Interviewer: The target is a bacterial adenine-specific, site-specific DNA methyltransferase.

Target sequence: MNQASPLRYPGGKAAMAGLLGQIRKLNGLGSYSVAEPFAGGAGASLSLLFREETSEIHINDADGAIHDFWWSLTNRPEQFSKLLKKTRVSMAEWRRQRDTYRSNDRRLSRLTRGFSAFYLNRCNRSGIIMNGGPIGGINQTGDWLIDARFNKEELHRRCQKIAEYRDRIFVTDRDGIDFVRDQDASRTFYFIDPPYFEKGKTLYLNALDHEYHKRLAGQLRSMNDDAWVLTYDDCREIRQLYRGWATIRPFGLRYAAAERRSGREIMITPKWMHLPTTQRSDAIDW

Starting minibinder: MNPEIEQLNEMVERLREQPEPDPAALRQLRHLIIGEEAEAKNGEVSPEASAEGIEDLRRKLEALE

Backbone model:
């Protein structure tokens, strides 16, 4: 199984699926559902579901158009497939889909809004939907054009597989903290990978301010007996929110033929949770 | 040239111009580079078109970390 998600999201989440599976097994959490409060491309949850390591997944994203995409795949899969097949991949259509996405017009169906987000995600460089530019540039020059990452047959196959699992996929558009609070924590394994830093900066694509991250930490502090795994960049501000009451473990993601640990991220868990020892996968420097 | 690699390289160069690059921006860039490598391994693009560029991006990013 190559790529589970039809969306192009920053990598690393799919690489986490193996480690998350090990954590779930080590702690006897195989019967727990998997929930992503800030799902985005949902790569980790989908990977665990397709590997049959969980019976159901809960995908939450407060971005209305991203939610509408996941909703459409699970509630209107045949109509989504029709749009995928018939919609041209061209600069003229890209401009129409961009206008649809930017309008945020509530009179449009969820299918129409969700498809616009998907379309831009596949056509834009690095999958950047808001403020992103098309692959090949506005003038469509060079060897790689707007359709370079829009293989309709492959994308249909991924979407169809997700639709086959639709009875085991639950989609919501709640605020991430409200979503965490609303789940039955006694039966839920949370994978929490929130965006960090202030809205509106285009380089690093964060959508949440520091006060949001403080409120998230407060919510998780009340859940010391529940099963959650939180990932962040390794920075002092985040460590200070969790120091003294949660486990903070540094780890790295490997890419290319790196000999040294490349970049430091932190995994944060409640103290009761057992973590694997120093065994490493090809993708994770643990 | 792979335009994803070109964009990622522009983003890395912008960070290299900063005296103290934002750790969250470094993380996002790392994850974008990992995503591009994964797309190449899954056959969405030719691995040869991306491999050298990804290695160069990795080295540049690690120098900032």
């Amino acid at each position: 199984m190559n790529q589970a998600s039809p969306l192009r999201y920053p990598g690393g989440k799919a690489a986490m699926a193996g480690l998350l599976g090990q954590i779930r097994k080590l702690n006897g959490l195989g019967s727990y559902s998997v929930a992503e409060p800030f799902a985005g491309g949902a790569g980790a949850s989908l990977s665990l579901l397709f590997r049959e390591e969980t019976s159901e997944i809960h995908i939450n994203d407060a971005d209305g158009a991203i939610h509408d995409f996941w909703w459409s795949l699970t509630n209107r899969p045949e109509q989504f497939s029709k749009l995928l097949k018939k919609t041209r991949v061209s600069m003229a259509e890209w401009r129409r889909q961009r206008d649809t996405y930017r309008s945020n017009d509530r009179r449009l169906s969820r299918l129409t809004r969700g498809f616009s987000a998907f379309y831009l995600n596949r056509c834009n460089r690095s999958g950047i939907i808001m403020n992103g530019g098309p692959i090949g540039g506005i003038n469509q020059t060079g060897d790689w054009l707007i359709d370079a990452r829009f293989n309709k047959e492959e994308l249909h196959r991924r979407c169809q597989k997700i639709a086959e699992y639709r009875d085991r996929i639950f989609v919501t558009d709640r605020d991430g903290i409200d979503f965490v609070r609303d789940q039955d924590a006694s039966r839920t394994f949370y994978f929490i990978d929130p965006p960090y830093f202030e809205k509106g900066k285009t380089l690093y694509l964060n959508a949440l301010d520091h006060e949001y991250h403080k409120r998230l930490a407060g919510q998780l502090r009340s859940m010391n007996d529940d099963a959650w795994v939180l990932t962040y960049d390794d920075c002092r501000e985040i460590r200070q929110l969790y120091r003294g009451w949660a486990t903070i473990r540094p780890f790295g993601l490997r890419y290319a033929a790196a000999e040294r640990r490349s970049g430091r991220e932190i995994m944060i868990t409640p103290k009761w949770m057992h973590l694997p020892t120093t065994q490493r996968s090809d993708a994770i420097d643990w | 040239m792979n335009p994803e690699i070109e964009q990622l390289n522009e983003m890395v160069e912008r960070l290299r111009e900063q005296p103290e690059p934002d750790p969250a921006a470094l993380r996002q860039l790392r994850h974008l580079i990992i995503g591009e490598e994964a797309e190449a391994k899954n056959g969405e693009v030719s691995p040869e078109a991306s491999a050298e560029g990804i290695e160069d991006l990795r080295r540049k990013l690690e120098a900032l970390e």

Designer: Every structure and binding effect here is computed, not measured.

Interviewer: How do the predictions categorise the binder swaps N2I+I33L: affinity-enhancing, affinity-reducing or affinity-neutral?

Designer: Affinity-reducing, as predicted, so the starting design remains the running best. Binder Asn2, in the opening loop, rests on target Trp144, and Ile33 in helix 2 meets target Tyr255. The variant has no reliable pose, so its contacts are unknown.

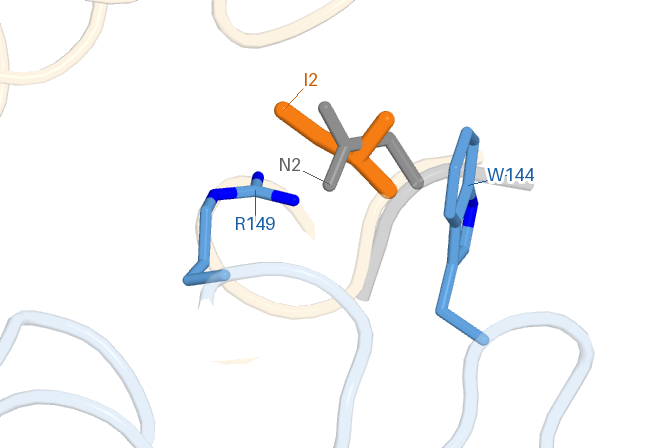
N2I is shown near target Trp144 and Arg149, with the old side chain gray, the new one orange and target residues blue. Throughout, dashed lines are the polar contacts of just the one model drawn; a bond that most other predictions lack is treated as absent in the text.

Interviewer: Is E37L+E39D harmful or helpful to the complex?

Designer: Predicted harmful. In helix 2, binder Glu37 hydrogen-bonds to the backbone of target Ala256, while Glu39 forms salt bridges with target Arg8 and Arg149. Leucine's side chain cannot hydrogen-bond and aspartate may fall short, though the new pose is uncertain.

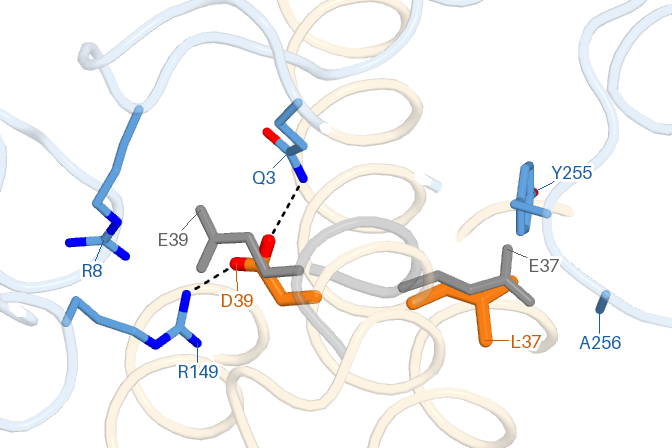
E37L+E39D is shown with target Arg8, Arg149 and Ala256.

Interviewer: Is the interaction likely to be reinforced by H31E+V45L?

Designer: No, it is predicted to be undermined. Binder His31 in helix 2 hydrogen-bonds to target Glu265, and loop residue Val45 lies against target Trp144 and Arg149. A glutamate might repel that target acid, but there is no dependable pose to check.

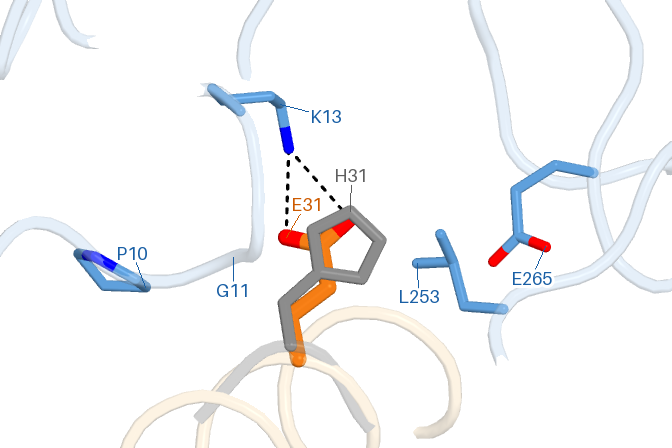
H31E is shown with target Pro10, Leu253 and Glu265.

Interviewer: Is A25E+E36R a stronger predicted binder than the running best?

Designer: No, it is modelled as weaker. In helix 2, binder Ala25 touches target Leu203, and Glu36 pairs with target Arg149. Reversing that charge could create repulsion, although the variant's placement is unresolved.

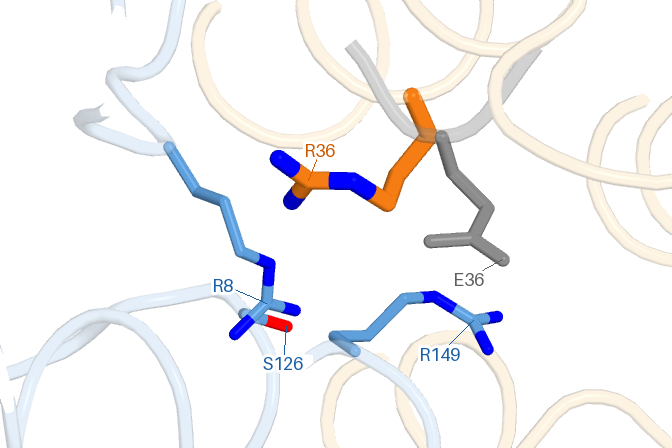
E36R is shown with target Arg8, Ser126 and Arg149.

Interviewer: Would P3M+Q28Y be expected to mature affinity?

Designer: No, it erodes predicted affinity. Binder Pro3 in helix 1 sits on target Trp144, while Gln28 in helix 2 only grazes target Leu203. Without a trustworthy new pose, the contacts don't explain the loss.

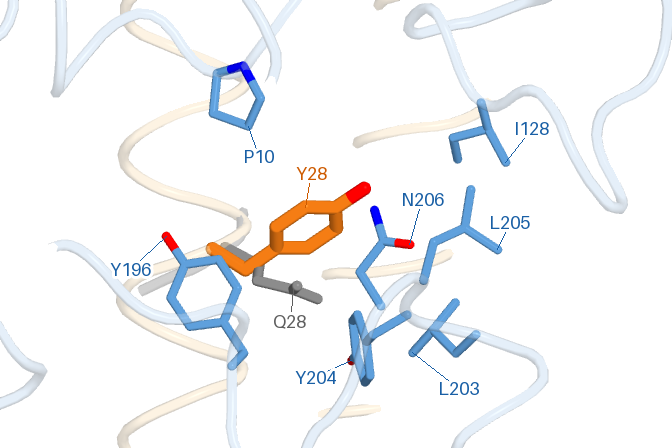
Q28Y is shown with target Leu203, Tyr204 and Leu205.

Interviewer: How would you categorise A24I+E65N?

Designer: Affinity-reducing, by prediction. Binder Ala24 in helix 2 hardly reaches target Tyr196 and Asp233, and the terminal Glu65 hydrogen-bonds to the backbone of target Gly263. The variant cannot be placed reliably, leaving the cause open.

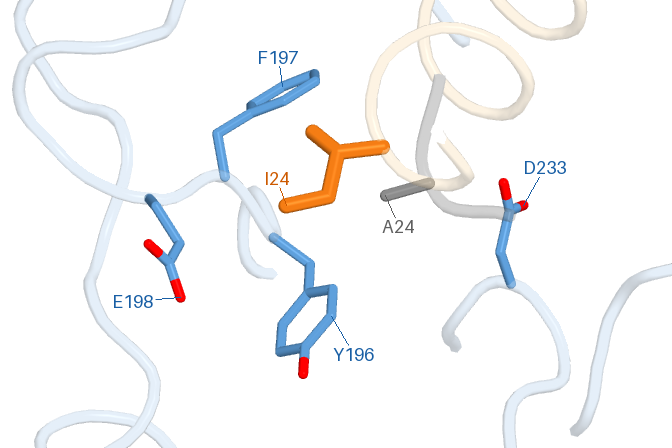
A24I is shown with target Tyr196, Phe197 and Asp233.

Interviewer: Does A25R+E36G harm or help the complex?

Designer: It is predicted to harm it. Binder Ala25, beside target Leu203, becomes large and charged. Glycine removes the acid that pairs with target Arg149 and may loosen helix 2, but no clear pose emerges.

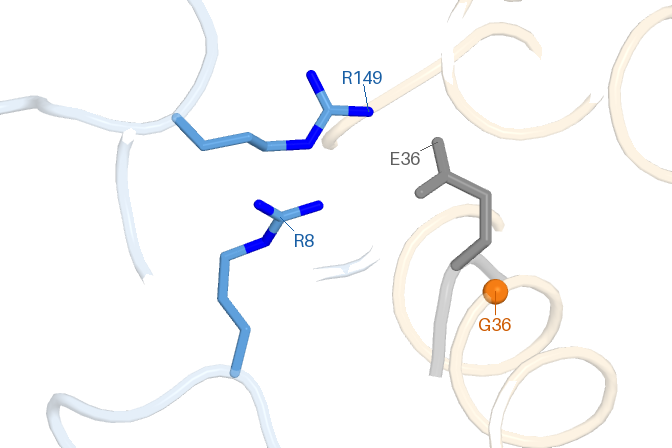
E36G is shown with target Arg8 and Arg149.

Interviewer: Is I34M+E65L likely to reinforce the interaction?

Designer: No, the prediction is that it undermines it. Binder Ile34 in helix 2 fits against target Gly11, Leu253 and Tyr255. Methionine may fit differently, and binder Leu65 has no polar side chain to offer target Gly263. The new arrangement is uncertain.

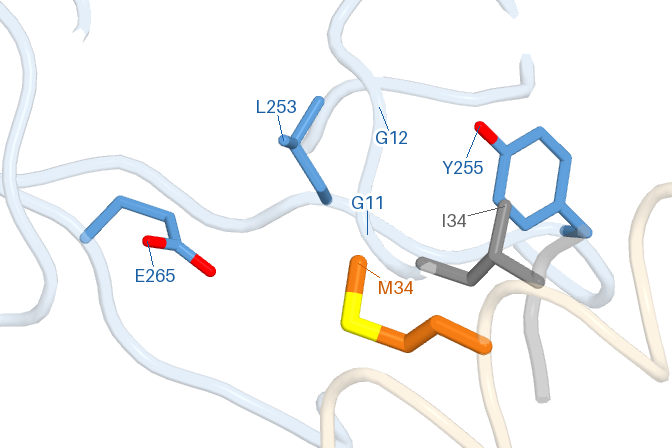
I34M is shown with target Gly11, Leu253 and Tyr255.

Interviewer: Is E4Q+E55H expected to bind more strongly than the running best?

Designer: No, predicted binding is weaker, so the starting design still stands. Binder Glu4 in helix 1 forms a salt bridge with target Arg8 and hydrogen-bonds to target Ser126. Binder Glu55 in helix 3 only brushes the target. Losing the salt bridge could matter, but the pose is unsettled and neither swap is isolated.

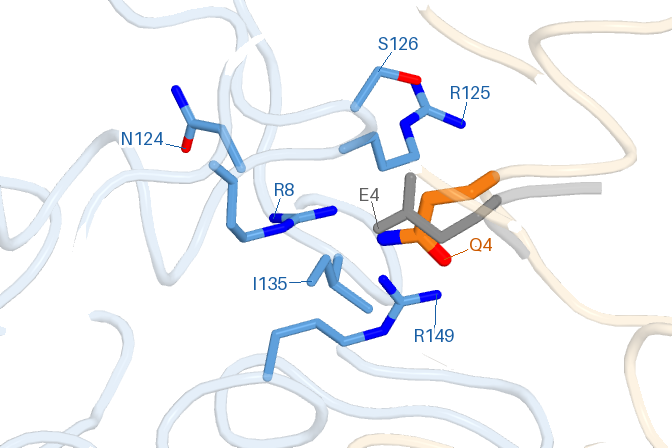
E4Q is shown with target Arg8, Arg125 and Ser126.

Interviewer: Would Q7F+Q28E count as affinity-maturing in the predictions?

Designer: Yes, it matures predicted affinity by a large margin and becomes the running best. Binder Gln7 in helix 1 touches and hydrogen-bonds to target Arg125. Phenylalanine gives up that bond but spreads across target Arg125, Ser126, Ile128 and Tyr204, a patch that seems to suit a broad nonpolar ring. Binder Glu28 now rests on target Leu205, and binder Glu4 gains contact with target Ile135. Either swap could drive the gain.

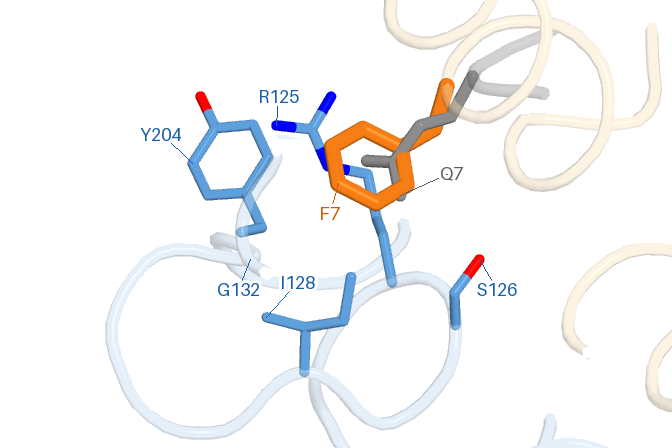
Q7F is shown with target Arg125, Ser126, Ile128 and Tyr204.

Interviewer: Which category does A24K+R30L fall into?

Designer: Predicted affinity-reducing. Binder Lys24 extends beyond target Tyr196 to Phe197 and Glu198. However, binder Arg30 in helix 2 lies against target Tyr255 and Gly263 and pairs with target Glu265, whereas leucine merely skims target Ser262. Binder Arg27 also loses its bridge to target Glu265. Those losses may outweigh the added packing.

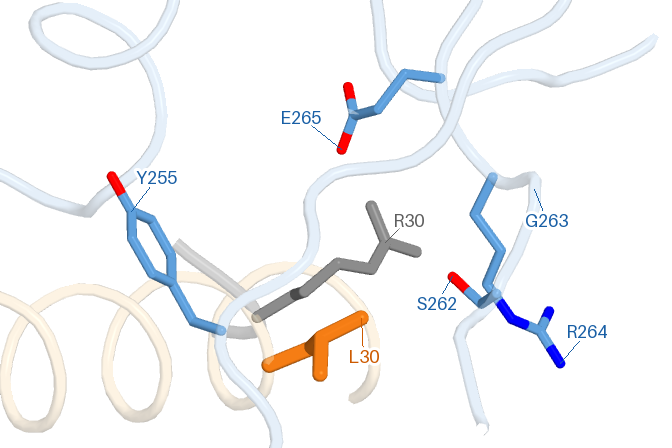
R30L is shown with target Tyr255, Ser262 and Glu265.

Interviewer: Is R27K+E37Y harmful or helpful?

Designer: Neither; it is predicted to be roughly neutral, and the running best stays. Binder Arg27 in helix 2 forms salt bridges with target Asp193 and Glu265, while lysine keeps only the contact with target Asp233. Binder Tyr37 trades a hydrogen bond for wider packing along target Arg254, Tyr255 and Ala256, and binder Lys41 gains a bridge to target Asp282. Gains and losses may cancel.

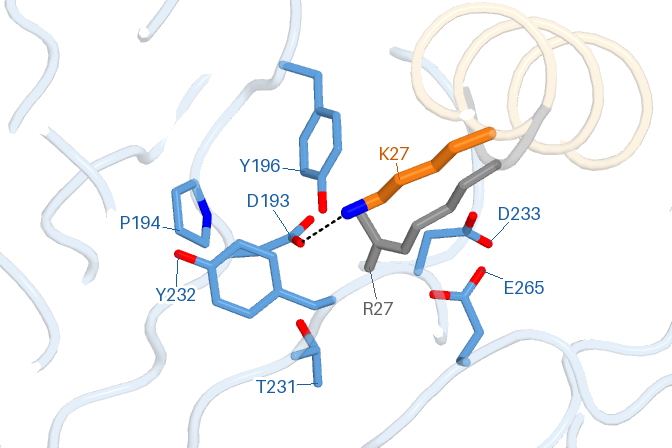
R27K is shown with target Asp193, Asp233 and Glu265.

Interviewer: Is the interaction likely to be reinforced by H31E+A38M?

Designer: No, it is predicted to be severely undermined. Binder His31 nestles among target Pro10, Gly12, Leu253 and Glu265. Glutamate keeps only Pro10 of these, loses the hydrogen bonds and sits near the like charge of target Asp233. Binder Ala38 in helix 2 scarcely meets target Gln3, and methionine finds no lasting contact. Both variants containing H31E lose, suggesting that an acid is unwelcome here.

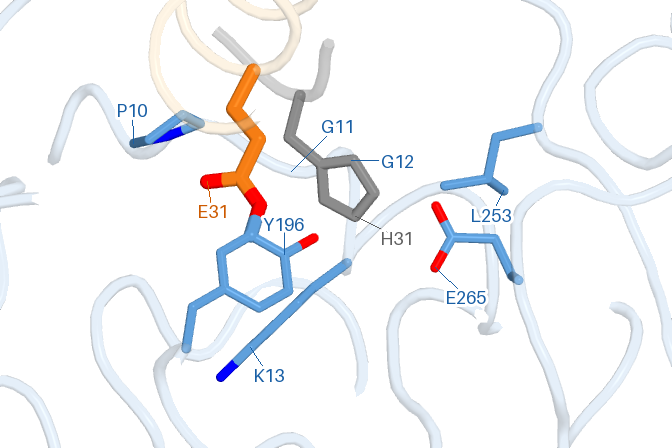
H31E is shown with target Pro10, Gly12, Leu253 and Glu265.

Interviewer: Is R30E+I34Q a stronger predicted binder than the running best?

Designer: Yes, it is modelled as far stronger and becomes the running best. Binder Glu30 gives up arginine's bridge to target Glu265, pairs with target Arg261 and Arg264, and hydrogen-bonds to target Tyr255. Binder Gln34 retains only target Leu253 from isoleucine's contacts.

The pose also shifts. Binder Met11 reaches target Leu203 and binder Asp22 engages target Gly200 and Lys201, while binder Arg27 leaves target Tyr232 and Glu265. The new charge pairing is a plausible cause, but it cannot be separated from I34Q or the shift.

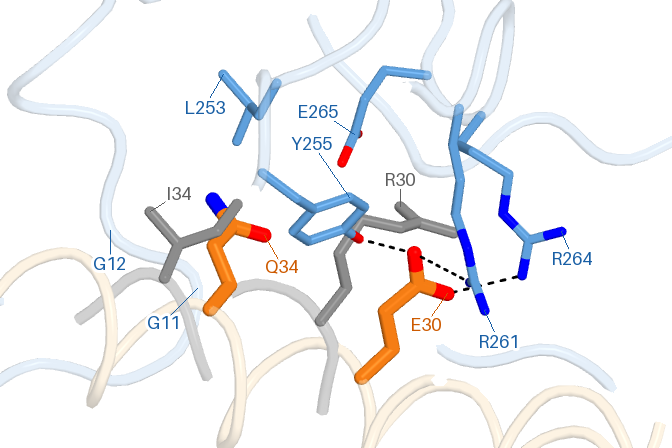
R30E+I34Q is shown with target Leu253, Tyr255, Arg261 and Arg264.

Interviewer: Would E10Y+L15I be expected to mature affinity?

Designer: No, it sharply erodes predicted affinity. In helix 1, binder Glu10 and Leu15 only graze target Arg125 and Leu203, respectively, and neither replacement holds a steady contact. Binder Glu4 also loses target Ile135. These small changes don't explain so large a drop.

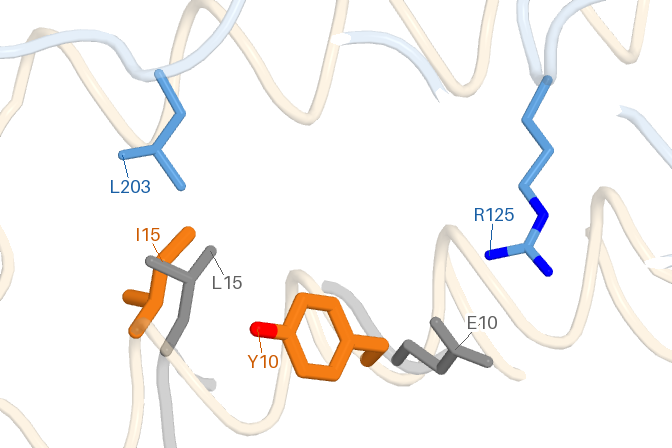
E10Y+L15I is shown with target Arg125 and Leu203.

Interviewer: How would you categorise M11E+E30F?

Designer: Strongly affinity-reducing in the prediction. Binder Glu11 in helix 1 keeps methionine's contacts with target Leu203 and Tyr204, adding a hydrogen bond to the latter. But binder Phe7 loses target Ser126 and Tyr204, and binder Arg14 loses target Leu203. Binder Phe30 has no stable partner, forfeiting glutamate's salt bridges and hydrogen bond. Together with the R30L variant, this suggests the position prefers charge pairing to nonpolar bulk.

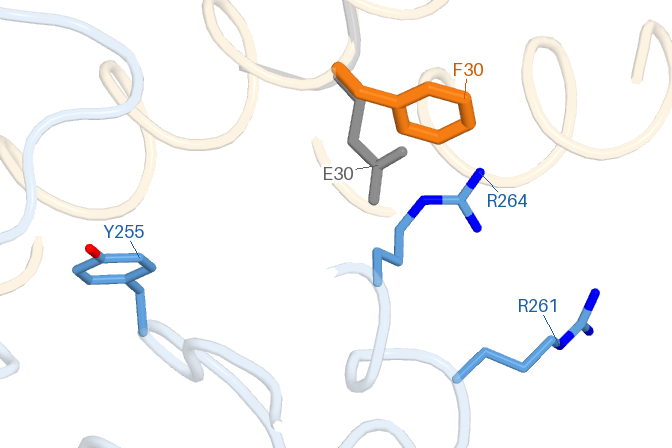
E30F is shown with target Tyr255, Arg261 and Arg264.

Interviewer: Is P3W+R27K harmful or helpful to the complex?

Designer: Predicted to be very harmful. Binder Pro3 lies against target Ile135 and Trp144, while binder Arg27 now touches target Phe197 and pairs with target Asp233. The variant has no credible pose. Tryptophan may be too bulky, but R27K could also contribute, since its earlier neutral result involves a different partner swap and pose.

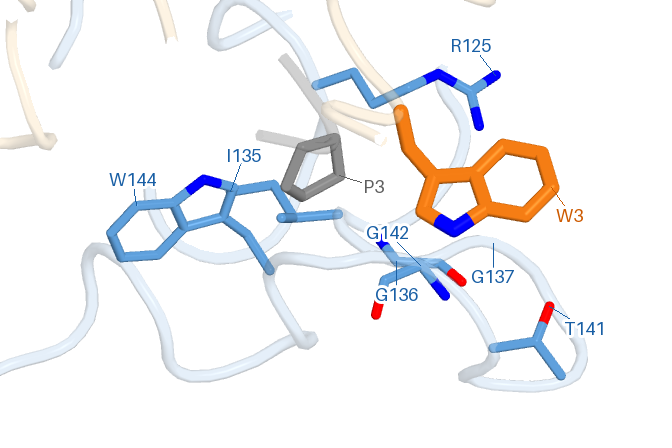
P3W is shown with target Ile135, Gly136 and Trp144.

Interviewer: Which design is best overall?

Designer: The one carrying Q7F+Q28E+R30E+I34Q. It is predicted to bind far better than the start, with a confidently modelled interface.

Its sequence: MNPEIEFLNEMVERLREQPEPDPAALRELEHLIQGEEAEAKNGEVSPEASAEGIEDLRRKLEALE

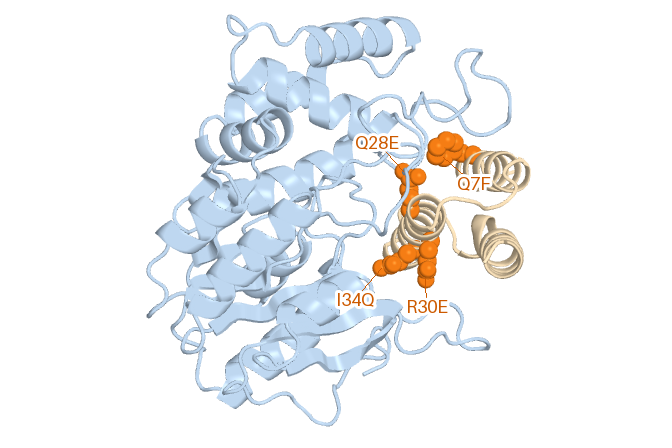
The final complex shows the target in pale blue, the binder in pale orange and the side chains changed by Q7F+Q28E+R30E+I34Q as orange spheres.

Interviewer: What does this target want from a binder?

Designer: The predictions favor acids facing its arginines: binder Glu4 at target Arg8, Glu36 and Glu39 at target Arg149, Glu44 at target Arg122 and Arg158, and Glu30 at target Arg261 and Arg264.

They also favor nonpolar packing, with an aromatic ring at binder position 7 against target Ile128 and Tyr204, Met11 on target Leu203, and compact Pro3 and Val45 on target Trp144.

Polar side chains in helix 2 complete the interface. In the final model, binder Glu28 hydrogen-bonds to the target backbone from Leu203 to Leu205, binder Arg27 and His31 engage target Asp233, and binder Gln34 touches target Leu253.

The predictions discourage an acid at binder position 31, a nonpolar residue at 30, and disturbing the glutamates at 4, 36 and 39. Even the fringe positions 10 and 15 are not safe to change together. Because every swap comes paired with another, each single-position preference remains an inference.